# Shaping a nanobody against pyridoxamine 5'-phosphate oxidase

The target is a pyridoxamine 5'-phosphate oxidase from Chloroflexota, or possibly one domain of it.

Target sequence: MWSSARLTEYIQRRLLQEKIIWVATVRPNGAPHLTPVWFVWHADRLYICISPTSRKARNLASNPRVALSLEDGRNVVIVEGVAEPANSEERASVAALFLDKYDWDILTDTTYTLLLRIVPEKFMAWGDEAQAEQNKKEVDKR

Starting nanobody: EVQLVESGGGLVQAGGSLRLSCVASGITISGDPMAWYRQPPGNERDWVATIMDEGTTYADSVKGRFTVSRDNAKNTLYLQMNSLEPEDTATYYCWDWLNPIWGQGTLVTVSS

A model of the two together, with the target as the first chain:
């Protein structure tokens, strides 16, 4: 509870700022698969836009469980959750975020047509930056 | 045009059974990873079941009660729902992972 306001705010800033996240998925035979992706953070969900024919898409069709890690191994941010197809209604707003962050118009892309949202179940963060955020006095809760 | 059309929903008593169909047109679903999702009233869409060449998988809440299957000759995906509970009340959608569009869904209402 106490960590949700301060640590969540820190994690959200990192997810908004960072350009690459590594996505771990599980093959149908149980073997791991790990690849980097572009992503946006919006409305407490993490979005990726991938090829429907990619290994990660096939893995997620079989097992929607996913783990994600930002690149910095000293100031770690990990998200665990469940991937699902995004609703049609959110596609335009999410596309605006991809355009802003990456100059990438996912609405016109003919290769990366599968928009997925990842519903977080657990956040983990550690390192000097996370510790500094936890040491600050809480101003309000979110 | 690519379409997935769900049908077979309706009102059913708790403990009953219902079979949903999803007919595809404009694409061939044979070999595609296919799934069923459901959206309970006032809630987000939840995964129900997946069928792909590697096998079938089910959400814990439906294991043993629901069976996903397909008939490639009819280009149709099925969801057999047995031992229905009021918590199964939702609009049910089929999904083709290689053709990522949503249809209108079919409403299932399970009364106690």

The site on the target includes a helix carrying R55, R58, L60, A61 and S62, and strands carrying P85, L114 and L116. Nearby loops add P28, P52, T53 and T113. The nanobody meets this surface with its framework and its binding loops, chiefly CDR2 and CDR3.

Every structure and outcome here comes from computation rather than laboratory measurement. Each design makes substitutions in the best nanobody so far, called the working design, and is compared with it.

## CDR2 and CDR3

The first design makes M52W in CDR2, where methionine rests against target R58 and S62. It is predicted to bind far worse, and the nanobody cannot be placed with confidence. A rigid indole ring may be too bulky this close to the helix.

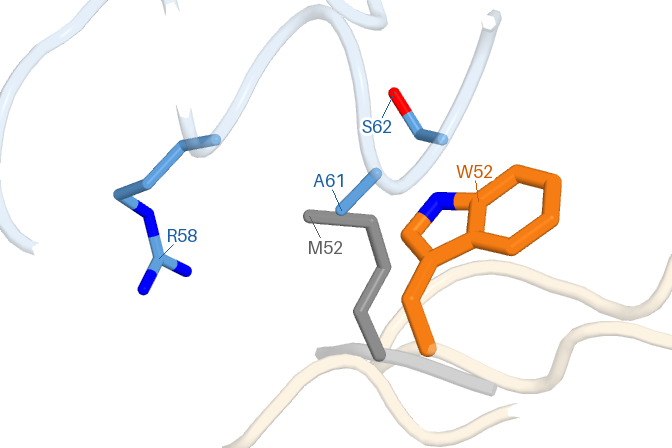
M52W beside target R58, A61 and S62, with the old side chain gray, the new one orange and target residues blue. Dashes in these pictures mark polar contacts in a single prediction; some don't hold up in repeat predictions, and the text doesn't count them.

In CDR3, L98E replaces a leucine that touches target P52 and T53. This design comes out far behind in the prediction, with no reliable binding geometry. The likely cost is putting a charge where a nonpolar side chain meets the loop.

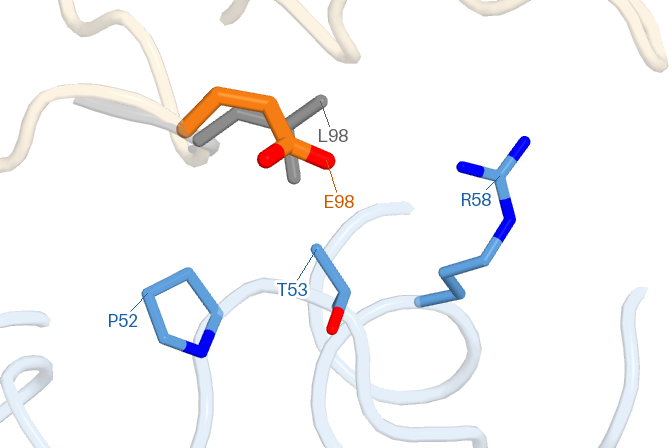
L98E with target P52, T53 and R58.

P100A changes a CDR3 proline that lies against target L114. The nanobody is predicted to bind better, and this becomes the working design. Alanine only grazes target T113 and L114, while binder W95 gains contact with L114 and binder L98 loses target T53. A smaller, less constrained residue may let the loop settle differently.

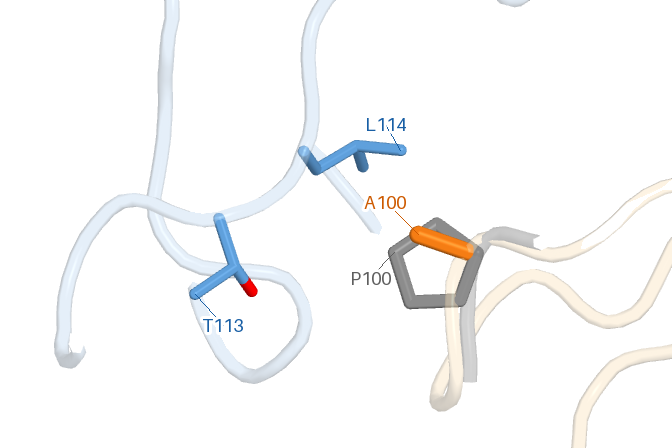
P100A with target T113 and L114.

W97L, L98A and A100I come together next. Binder W97 spans target L60, A61, P85, L114 and L116, L98 touches target P52, and A100 skims target T113 and L114. Predicted binding is far worse, and no dependable pose emerges. Shrinking the tryptophan is a plausible cause, though its effect cannot be separated from the others.

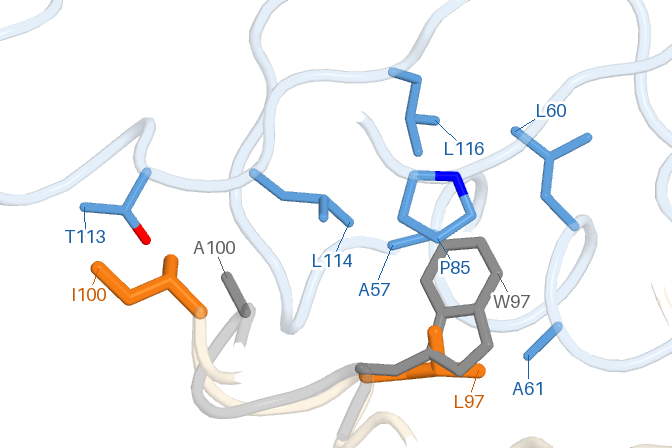
W97L and A100I with target residues including L60, P85, L114 and L116.

Another design combines M52W, T57H and A100N. Binder M52 contacts target R58 and S62, T57 touches S62 and hydrogen-bonds to its backbone, and A100 lightly meets target T113 and L114. The trio falls far behind in the prediction and has no convincing placement. M52W does similar harm alone, so this says little about its companions.

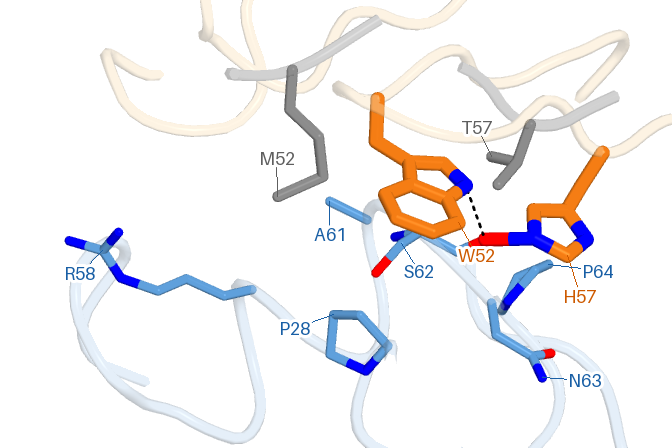
M52W and T57H with target residues including P28, R58, A61 and S62.

T50W, W97F and A100Y put new aromatic rings in both loops. Binder T50 touches target A61 and hydrogen-bonds to its backbone, W97 covers the nonpolar patch between helix and strands, and A100 brushes target T113 and L114. The result is predicted to bind far worse.

In the altered pose, binder W50 takes over the patch W97 held. F97 moves to target P52 and L114, with a backbone hydrogen bond to T113, while Y100 touches target T113 and hydrogen-bonds to target R91. Simply covering the patch with a tryptophan appears not to be enough.

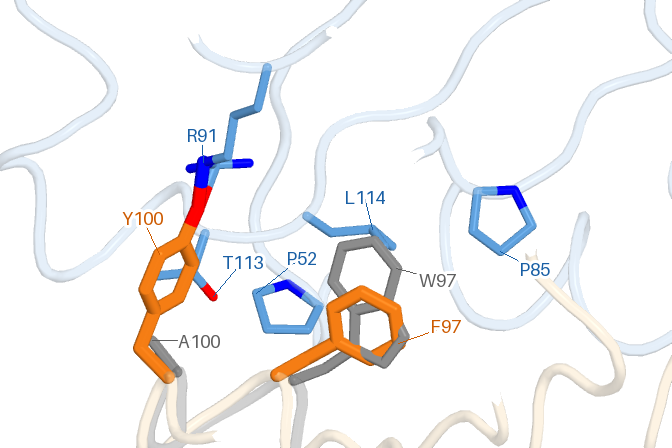
W97F and A100Y with target P52, P85, R91, T113 and L114, the old binder overlaid on the new pose.

## Along the target helix

P33E alters a CDR1 proline that only just reaches target R58 and A61. In the prediction it lands far behind the working design. The glutamate touches A61 and forms a salt bridge with R58, but binder M52 loses its contact with that arginine. The new pairing may draw R58 out of a more useful arrangement.

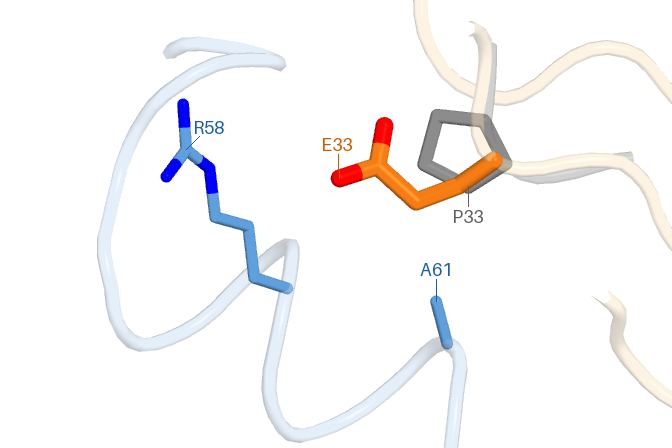
P33E with target R58 and A61.

E54Y replaces the CDR2 glutamate that forms a salt bridge with target R58. It is predicted to bind far worse, leaving the pose too uncertain to read contacts from. Tyrosine cannot offer the arginine a negative charge, which probably accounts for part of the loss.

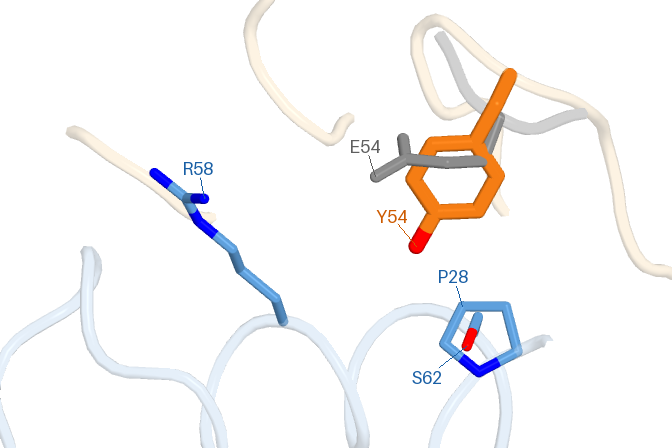
E54Y with target P28, R58 and S62.

T57F exchanges the threonine that touches target S62 and hydrogen-bonds to its backbone. This design comes out ahead in the prediction, so F57 joins A100 in the working design. The ring lies against target P28 and S62, and binder M52 gains contact with target A61. Broader packing seems to outweigh the lost hydrogen bond.

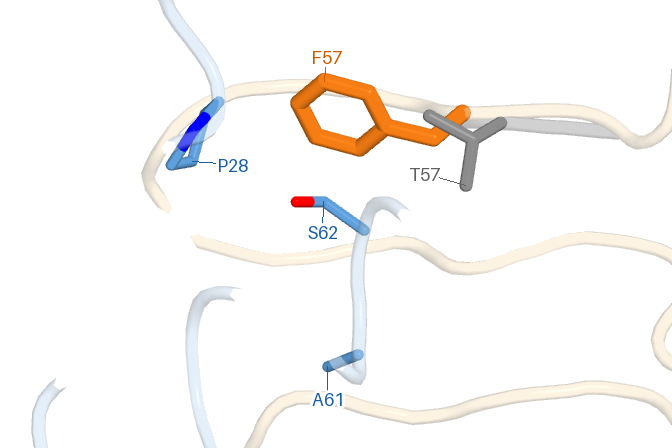
T57F with target P28, A61 and S62.

P33S, M52S and E54D shrink three residues. Binder P33 grazes target R58 and A61, M52 contacts both along with S62, and E54 touches target P28 while pairing with R58. The combination is predicted to bind worse. D54 keeps both contacts and binder R45 gains a hydrogen bond to target N87, but S33 only brushes A61 and S52 has no stable partner. Thinner packing along the helix may contribute.

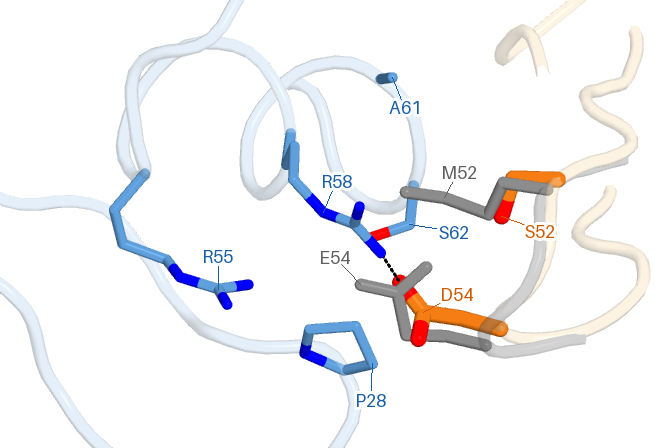
E54D and M52S with target P28, R55, R58, A61 and S62.

The next design carries E54Q, F57L and L98Q. Beforehand, binder E54 meets target P28 and R58, F57 covers target P28 and S62, and L98 touches target P52. The prediction puts it far behind, without a trustworthy pose. A charge, a ring and a nonpolar side chain disappear at once, so their shares of the loss are unknown.

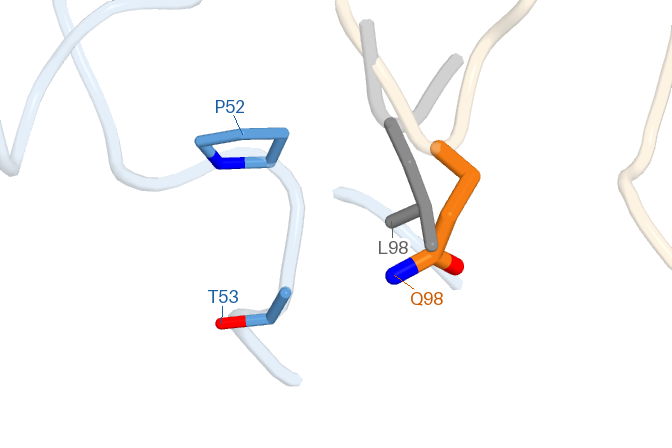
L98Q with target P52 and T53.

F57L alone replaces the ring that rests on target P28 and S62. Predicted binding is far worse. Leucine keeps S62 but misses P28, binder W47 loses target P64, and binder T50 loses its hold on target A61, although A100 gains packing against target L114. The phenylalanine may help seat its neighbours as well as making its own contacts.

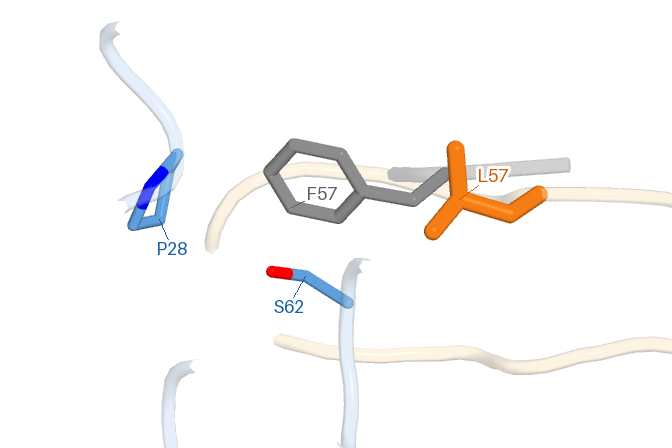
F57L with target P28 and S62.

E54P substitutes the glutamate that touches target P28 and pairs with target R58. It comes out behind in the prediction. Proline preserves the P28 contact but not the salt bridge, suggesting that the charge matters.

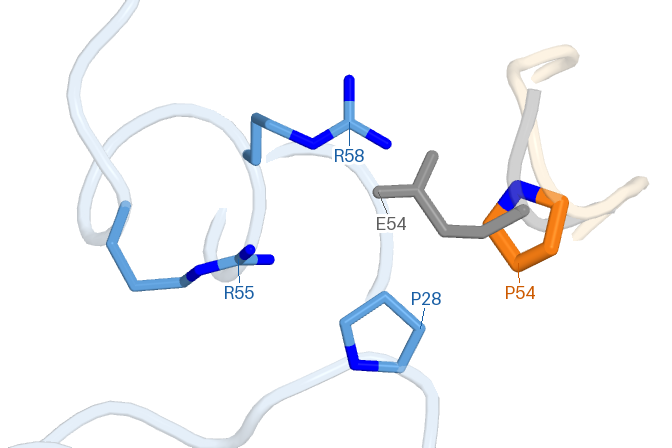
E54P with target P28, R55 and R58.

## Across the strands and the helix

P33T, M52N and W95F involve all three CDRs. Binder P33 skims target R58 and A61, M52 lies against target R58, A61 and S62, and W95 covers target P85 and L114. This design is predicted to bind better, and all three substitutions enter the working design.

F95 keeps both strand contacts, while T33 and N52 touch the helix only lightly. Binder W47 gains a hydrogen bond to the backbone of target A61, and binder E54 adds packing against target R58 and a salt bridge with target R55. The benefit may come through these neighbours, but no single substitution can take the credit.

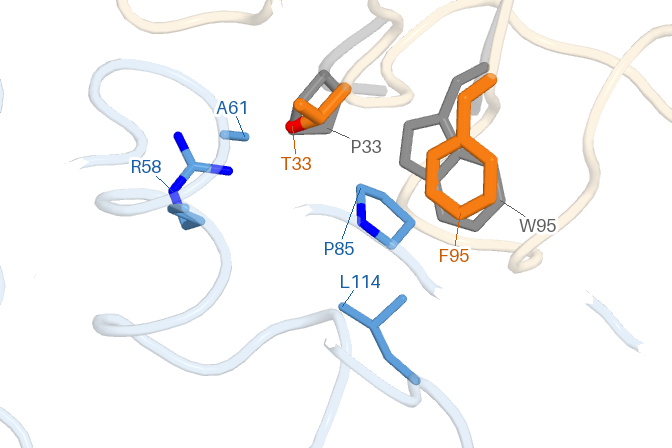
W95F and P33T with target R58, A61, P85 and L114.

F95L then changes the ring that contacts target P85 and L114. It finishes far behind in the prediction. Leucine reaches only P85 and the pose shifts: binder Y37 slides from target P85 to A83 and E84, and binder W47 loses its hydrogen bond to target A61. An aromatic ring may be needed to span P85 and L114.

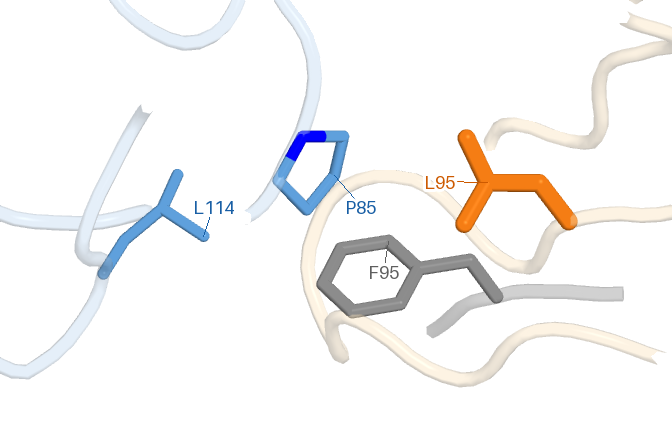
F95L with target P85 and L114.

E54L replaces a glutamate that now touches target P28 and forms salt bridges with target R55 and R58. The design is predicted to bind worse. Leucine retains only P28, and a new salt bridge between binder R45 and target E90 apparently cannot make up the difference. As with tyrosine and proline, the missing charge is the likely cause.

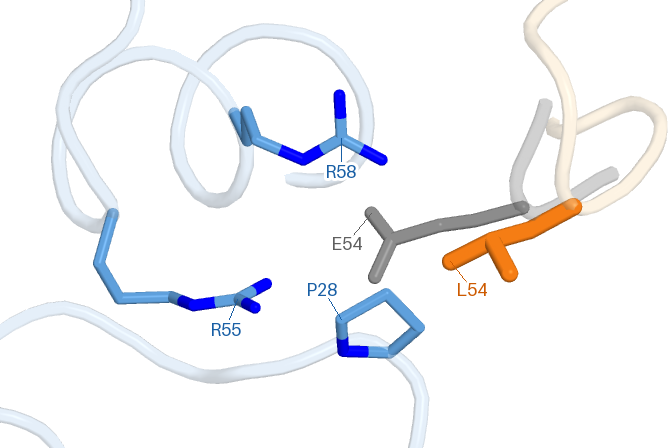
E54L with target P28, R55 and R58.

T50L, D53E and F57E all fall in CDR2. Binder T50 hydrogen-bonds to the backbone of target A61, D53 forms a salt bridge with target R58, and F57 rests on target P28 and S62. Together they come out far behind in the prediction. L50 scarcely reaches A61, neither glutamate finds a lasting partner, and binder W47 loses its contacts with A61 and S62. A generally looser grip on the helix probably explains the result.

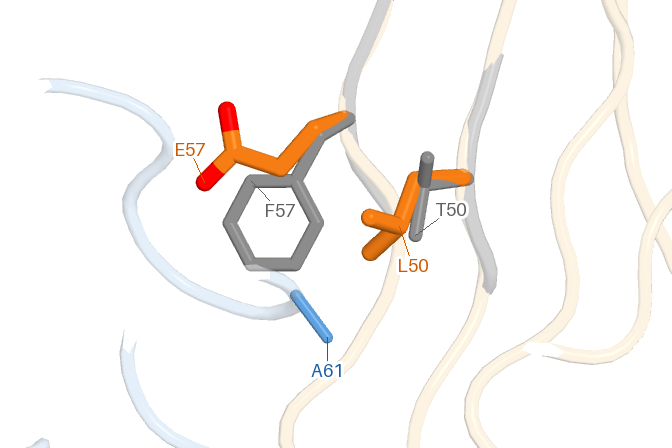
F57E and T50L with target A61, the old binder overlaid on the new pose.

## The whole interface

The best design carries P33T, M52N, T57F, W95F and P100A. It is predicted to bind far better than the starting nanobody, and its interface is modelled with confidence.

Final nanobody: EVQLVESGGGLVQAGGSLRLSCVASGITISGDTMAWYRQPPGNERDWVATINDEGTFYADSVKGRFTVSRDNAKNTLYLQMNSLEPEDTATYYCFDWLNAIWGQGTLVTVSS

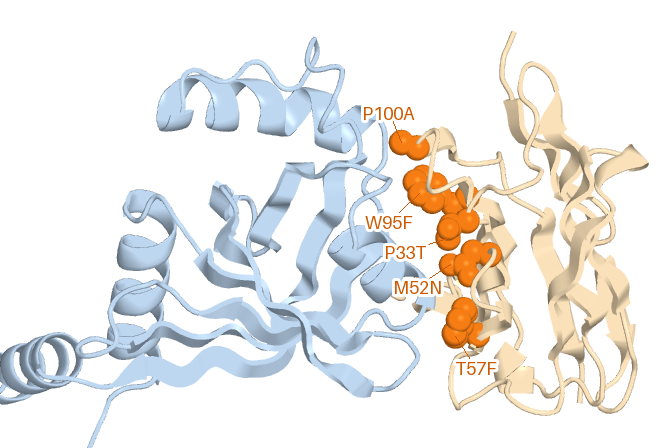
The final complex, with the target pale blue, the binder pale orange and side chains that differ from the start as orange spheres.

The predictions favor aromatic rings over this target's nonpolar surfaces. Binder position 95 suits phenylalanine or tryptophan across target P85 and L114, and position 57 suits phenylalanine against target P28 and S62. Leucine is a poor replacement at either. Binder W97 links the helix to the strands and looks worth keeping, though it is only ever changed alongside other residues. Beside target P52, binder position 98 does much better with leucine than with glutamate.

Along the helix, the favored design places the acidic E54 against target R55 and R58, with binder D53 also pairing with R58. Binder T50 and W47 hydrogen-bond to the backbone of target A61. The unchanged framework adds Y37 and W102 against target P85, and E44 paired with target R45 and R117.

At the lightly touching positions, the predictions favor modest, uncharged side chains: alanine at binder position 100 and, as part of a combined change, threonine at 33 and asparagine at 52. They argue against tryptophan at 52, against removing the charge at 54, and against glutamate at 33, even though it makes a salt bridge of its own.